# Fitting a helical minibinder to the surface of MgrA

The site on MgrA, a helix-turn-helix transcriptional regulator from Bacteroidota, mixes hydrophobic helix faces with many arginines and lysines. A binder has to cover the nonpolar surface while leaving the neighbouring charges either paired or in water.

Target sequence: MSDEKEIQLASELRFIIGRLSKKIRKTSATAEKLSLTERSTMALIFQHEEILPNELAAMEKITTQSMSQILSNLLNLGLIKRRISALDKRKVIISLSEEGISLIHKSRSEKDEWLNRALEATCNAEEQEVLKKALAPLAKLVDFE

Starting binder, 71 residues: QEERDAAIFRFYLSDVMDDEDLAELREYLARRAAGSDGEAFSVSEEMSAEEIQELMSPEDKRQFIALFDFL

A model of the two together, with the target as the first chain:
């Protein structure tokens, strides 16, 4: 039945995409040095550009003391910076350092480099062309609501 | 929408996250429970994927999906 063939394709895509995503994520030695919560916190700081520790704690639904520990670790690693708010001298504003931004870019480059090596080692030119042609329909799946 | 987010989140738990990722998520949830309105210690040390999903609101799942692969 055509419906069963289409369900089989979806299952195979889910399986392969899941396994490939896991491999890609684990190739970055840079990202592996950070815990899940540290990576999530860096993502929030990146998205908001400047943010208060209390706002971060509220977004992650943890205590301000727990967030302070996470931020202290990131500060010790040199990945964030702090400045005193000009509007309220009691508030500390958090943003990514240049090193924090570079870590994000390096992690992404490491993943791309692994993918490039894997493509060259396992796929011939015709197979790589098939993958290029698959990008457009995959992008449609990503945007499906 | 909530069913779609739950299905995507289950995909992450089953196919994308490894044991270390799951342990870190359990630790995050334990920290969240310890700091919340008196529900400290309700989080077991070996939560199943189903238990993790029950502890995460639809908003929690959307935020996780958006942020997990950021790096």
């Amino acid at each position: 039945m055509s419906d069963e063939k289409e369900i089989q394709l979806a299952s195979e895509l889910r399986f392969i995409i899941g396994r490939l995503s896991k491999k890609i994520r684990k190739t970055s030695a840079t990202a592996e040095k950070l815990s899940l919560t540290e990576r999530s916190t860096m993502a929030l700081i990146f998205q908001h550009e400047e943010i208060l520790p209390n706002e971060l704690a509220a977004m992650e639904k943890i205590t301000t003391q727990s967030m302070s520990q996470i931020l202290s670790n990131l500060l010790n690693l040199g990945l964030i910076k702090r400045r005193i708010s000009a509007l309220d001298k009691r508030k500390v504003i958090i943003s990514l350092s240049e090193e924090g931004i570079s870590l994000i870019h390096k992690s992404r480059s490491e993943k791309d480099e692994w993918l490039n090596r894997a493509l060259e080692a396992t796929c011939n030119a015709e197979e790589q062309e098939v993958l290029k042609k698959a990008l457009a329909p995959l992008a449609k799946l990503v945007d499906f609501e | 929408q909530e069913e779609r987010d739950a299905a995507i989140f289950r995909f992450y738990l089953s196919d994308v996250m490894d044991d270390e990722d799951l342990a870190e998520l359990r630790e995050y949830l334990a920290r969240r429970a310890a700091g919340s309105d008196g529900e400290a210690f309700s989080v077991s040390e070996e939560m199943s994927a189903e238990e993790i999903q029950e502890l995460m609101s639809p908003e929690d799942k959307r935020q996780f999906i958006a942020l997990f692969d950021f790096l």

All the structures and binding outcomes here come from prediction, and none has been measured. Each variant is built on the best design so far, the current lead, and judged against it.

## R4M, E24H and F70M

The R4M/E24H/F70M mutant should bind MgrA far less avidly than the starting design. In that design, binder R4 grazes the target's C-terminus and E24 hydrogen-bonds to the backbone of target L36. Binder F70 rests against target A43, F46 and I104, its backbone hydrogen-bonded to R108. The variant has no reliable docking, so we cannot tell which replacement does the damage.

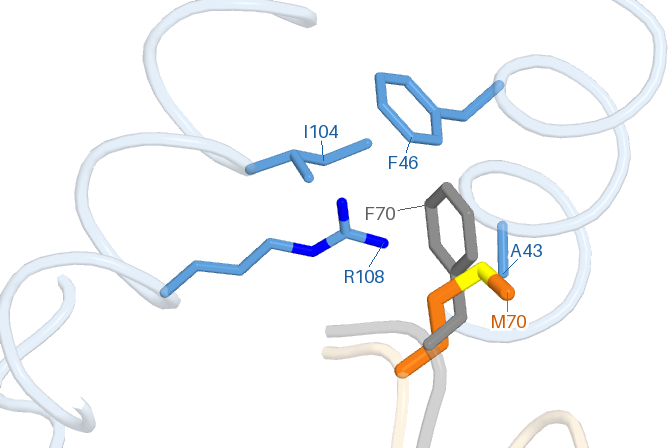
F70M beside target A43, F46, I104 and R108, with the old side chain in gray, the new one in orange and target residues in blue. The close-ups each come from a single predicted structure, whose polar contacts are dashed; the text counts only contacts that most of the models share.

## M17A and L71M

M17A with L71M appears to compromise predicted binding severely, leaving no convincing complex. Binder M17 only brushes target K22 and R25, whereas the terminal L71 nestles against target R39, L103 and I104 and makes backbone hydrogen bonds to S107 and K111. Trading that branched leucine for flexible methionine is the likelier culprit, though neither replacement is tested alone.

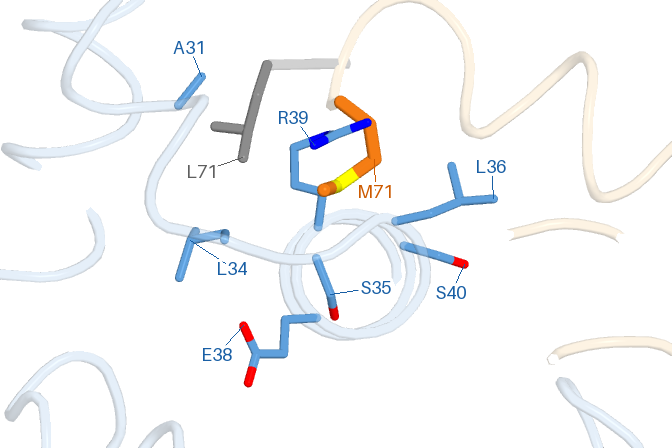
L71M overlaid on the earlier design's pose, near target A31, L34, S35, L36, E38, R39 and S40.

## D60S

If D60S is made, binding is likely to be poorer. Binder D60 forms a salt bridge with target K61, and the neutral serine hardly reaches that lysine. Helix 2 contacts also shuffle, with binder E24 gaining a bridge to target R39 and Y28 losing its hydrogen bond to the backbone of target E60. The lost K61 pairing is the simplest explanation.

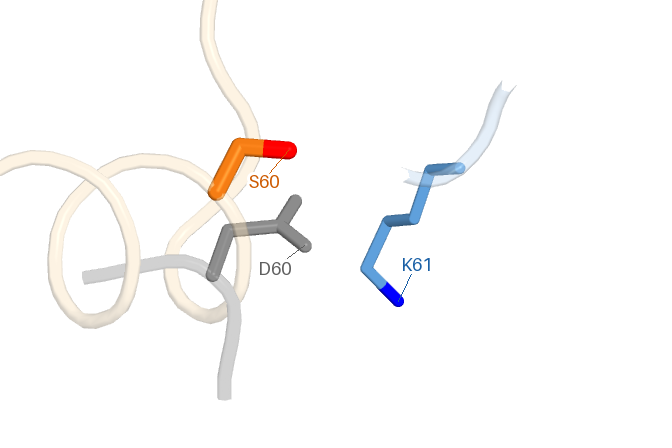
D60S beside target K61.

## F70Y

The F70Y mutant should bind much more weakly than the current lead. One added hydroxyl is enough to leave the binder without a dependable placement. I infer that the pocket formed by target A43, F46 and I104 has either no room for that group or no partner to repay its loss of water.

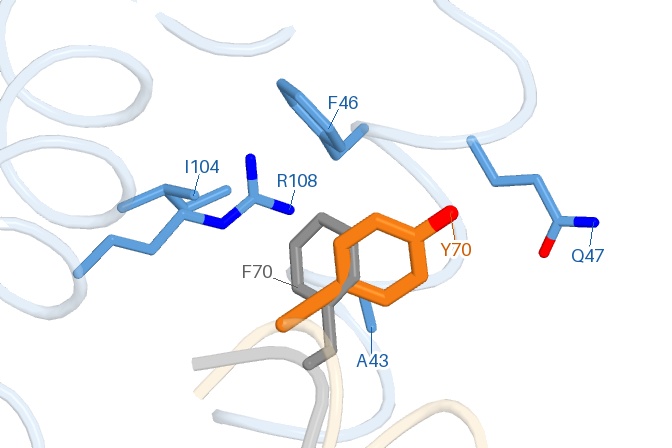
F70Y with target A43, F46, Q47, I104 and R108.

## D21E and L67H

In the model, D21E with L67H appears to boost binding, and this variant becomes the current lead. Binder E21, longer by a methylene, keeps the aspartate's salt bridges to target R25 and K26 and also reaches R39. Where binder L67 leaned only on target L44, histidine lies across S40, A43 and L44 and hydrogen-bonds to S40, which suits a partly polar patch. Either replacement could account for the gain.

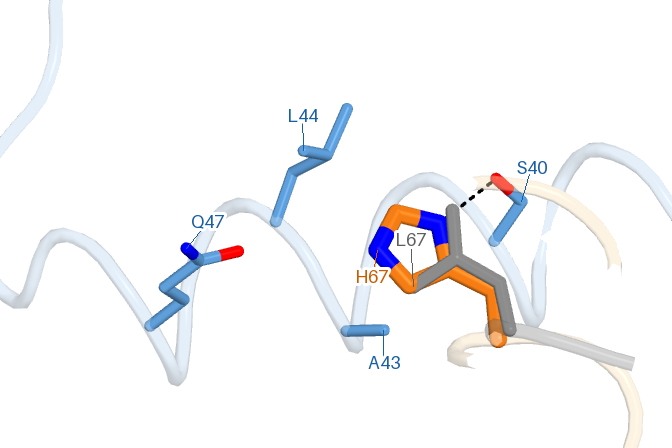
L67H against target S40, A43, L44 and Q47.

## D15E

With D15E, binding is likely to be poorer. Aspartate and glutamate both lie against target R14 and form a salt bridge with it, so the contacts do not explain the drop. The longer side chain may simply cost more to hold still.

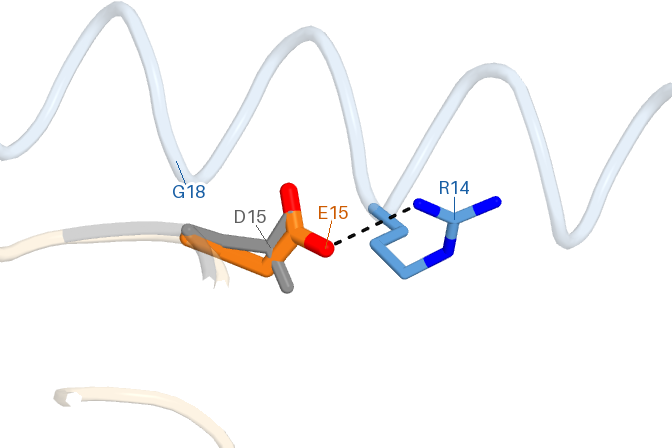
D15E beside target R14 and G18.

## F11E and F70W

The F11E/F70W mutant should hold the target far less tightly than the current lead, and no credible bound arrangement emerges. Binder F11 covers target R14 and G18, where glycine leaves an exposed stretch of helix that suits a flat ring. Glutamate gives up that cover, while tryptophan may overfill the F70 pocket. Either could be responsible.

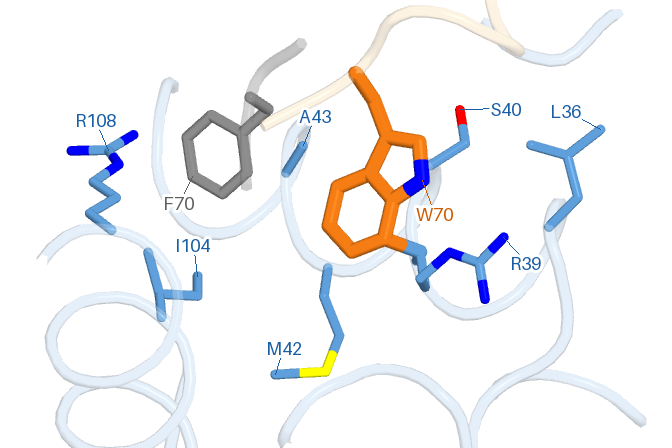
F70W among target L36, R39, S40, M42, A43, I104 and R108.

## Q1S, G35A and Q63R

Together, Q1S, G35A and Q63R appear to strengthen predicted binding, and all three enter the current lead. Binder position 1, previously without a stable contact, makes a backbone hydrogen bond to target E145. Binder A35 meets target I62 and T63, where glycine merely skimmed T63, and alanine also favors a helix. Binder R63 hydrogen-bonds to the backbone of target M59, which the preceding lead's glutamine only grazed. The credit cannot be divided among them here.

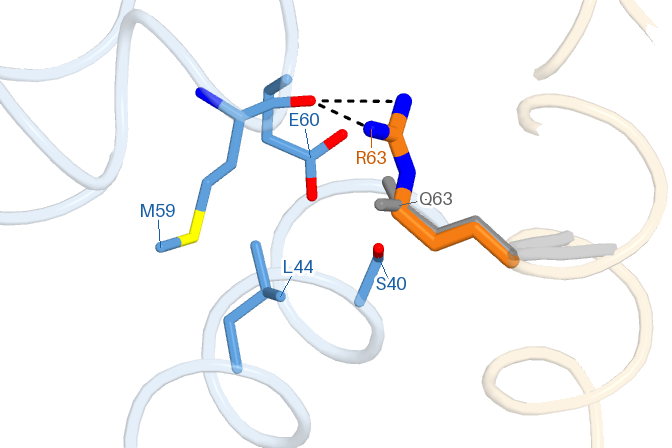
Q63R near target S40, L44, M59 and E60.

## R32L, H67F and F68M

If R32L, H67F and F68M are combined, binding is likely to be far poorer. Leucine removes the like-charge pairing of binder R32 with target K61, but phenylalanine cannot make the hydrogen bonds that H67 now forms with target S40 and Q47. Methionine also takes away the F68 ring from target R25 and L36. With no trustworthy complex to inspect, these costs remain inferences.

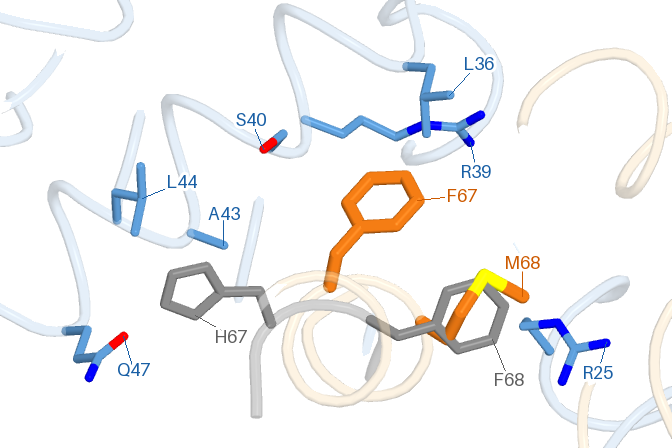
H67F and F68M near target R25, L36, R39, S40, A43, L44 and Q47.

## E45A

The E45A mutant should bind about as well as the current lead, which is retained. Neither glutamate nor alanine at this binder loop position makes a lasting contact with the target, so the charge there probably matters little.

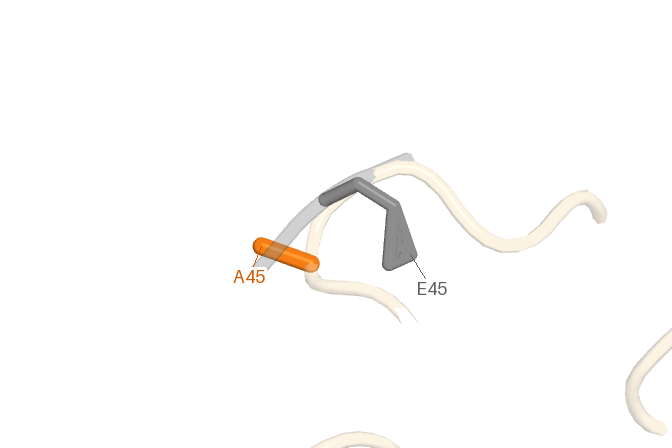
E45A, with no target residue near enough to be drawn.

## L25Q and F70P

L25Q with F70P appears to undermine predicted binding badly, and the binder finds no well-defined position. Binder L25 has only a glancing contact with target L36. Proline at binder position 70 removes the aromatic ring and may distort the end of helix 4, whose backbone bonds to target R108. I suspect the proline, but the glutamine may contribute.

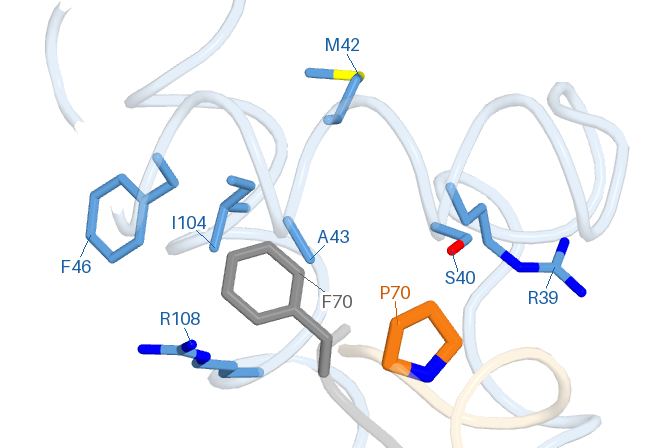
F70P near target R39, S40, M42, A43, F46, I104 and R108.

## D15E and D60Q

If D15E and D60Q are made together, binding is likely to be much poorer, with the docking left unresolved. D15E was already unfavorable alone, and glutamine, like serine before it, lacks the charge to pair with target K61. Disturbing the partners of target R14 and K61 at once may compound the losses.

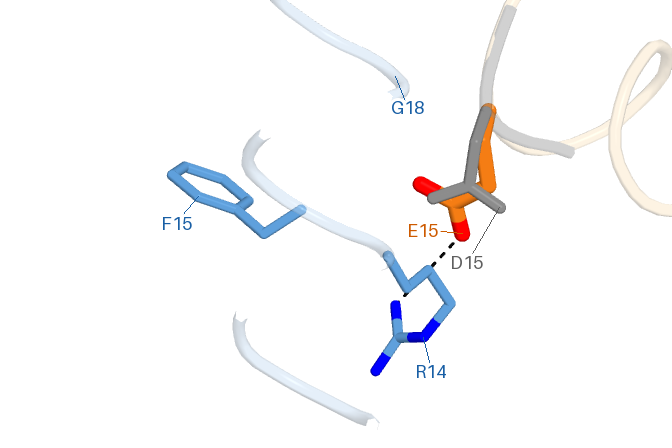
D15E near target R14, F15 and G18.

## R31G and R32E

The R31G/R32E mutant should bind far less avidly than the current lead. Binder R31 only skirts target T37, I62, S66 and I70, and a glutamate replacing binder R32 might seem a natural partner for target K61. Yet no reliable complex forms in the model. Glycine may loosen helix 2, or the new carboxylate may be repelled by target E60.

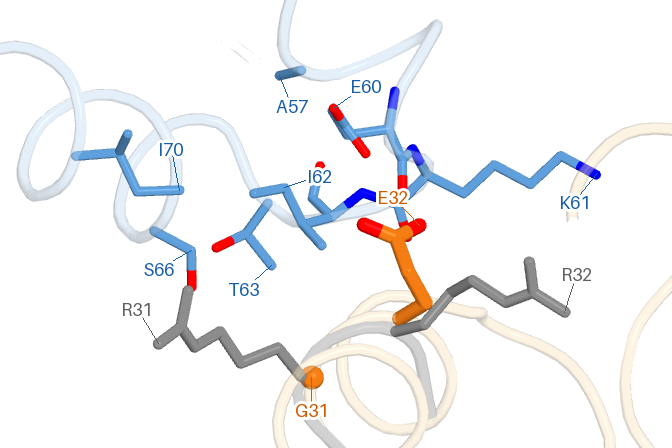
R31G and R32E overlaid on the earlier design's pose, near target A57, E60, K61, I62, T63, S66 and I70.

## V16Y and E24M

V16Y with E24M appears to weaken predicted binding sharply, leaving the binder's placement uncertain. Binder V16 hydrogen-bonds through its backbone to target R25, and a bulky tyrosine could displace that backbone. Methionine lacks the carboxylate with which binder E24 can accept a hydrogen bond from the target L36 backbone. The two effects cannot be separated.

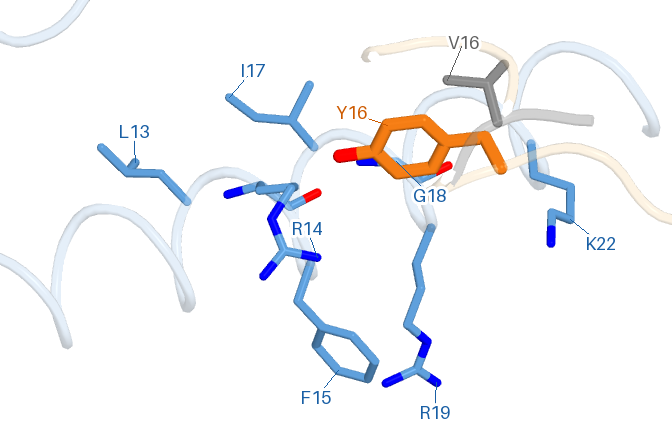
V16Y overlaid on the earlier design's pose, near target L13, R14, F15, I17, G18, R19 and K22.

## R31L

If R31L is made, binding is likely to be better, and this variant becomes the current lead. The arginine's loose contacts give way to a leucine seated against target I62. A helix-forming hydrophobe plausibly suits that isoleucine better than a long cation does. Elsewhere, binder D18 settles against target K22, while E24 slips off target S35.

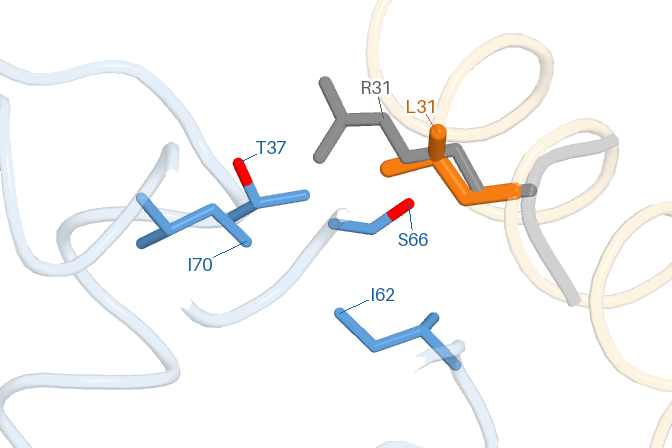
R31L with target T37, I62, S66 and I70.

## A49P and R63Q

The A49P/R63Q mutant should bind much as the current lead does, so it is not carried forward. Binder position 49 stays clear of the target, and restoring Q63 gives up the hydrogen bond to the target M59 backbone. Unless the proline compensates, that bond is worth little, which hints that the earlier three-way gain owed more to G35A or Q1S.

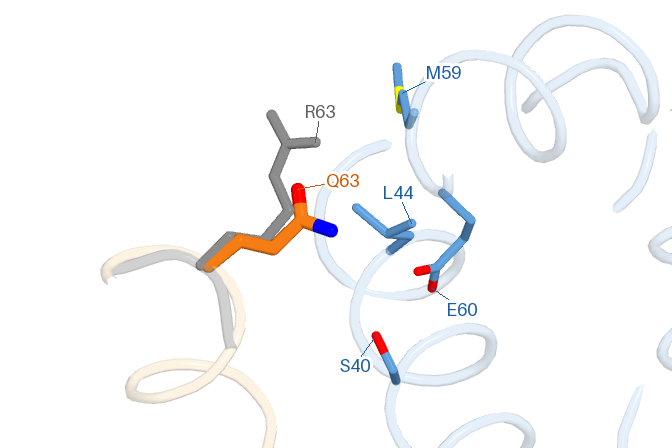
R63Q near target S40, L44, M59 and E60.

## What MgrA wants from a binder

The best design carries Q1S, D21E, R31L, G35A, Q63R and L67H. It is predicted to bind far better than the starting design, with a confidently modelled interface.

Final sequence: SEERDAAIFRFYLSDVMDDEELAELREYLALRAAASDGEAFSVSEEMSAEEIQELMSPEDKRRFIAHFDFL

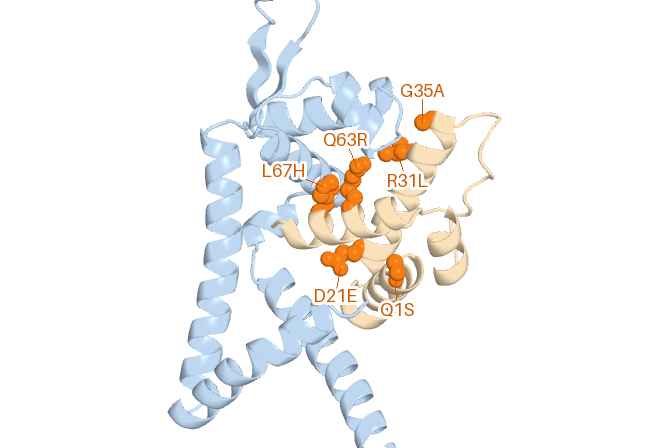
The final complex, with the target in pale blue, the binder in pale orange and side chains that differ from the start as orange spheres.

The predictions favor a hydrophobic anchor at the binder's C-terminus, with F70 against target A43, F46 and I104, and L71 against target L103 and I104. Every variant altering F70 fares far worse, although only tyrosine is tested alone. Histidine at binder position 67 appears suited to the mixed surface around target S40 and L44. Binder F11 and F68 supply further rings, over target G18 and L36 respectively, but the case for all three rests on combined replacements.

On helix 2, the predictions favor nonpolar side chains facing target I62, most clearly binder L31 and possibly A35, alongside the existing Y28. Around these patches they favor acids opposite the target's bases: binder D15 for R14, E21 for R25 and K26, and D60 for K61. Binder E24, which bonds to the target L36 backbone, also looks worth keeping.

The changes to avoid, on these predictions, are adding a hydroxyl to F70, lengthening D15 and neutralizing D60. Binder positions 45 and 49, away from the interface, appear tolerant of the replacements tried.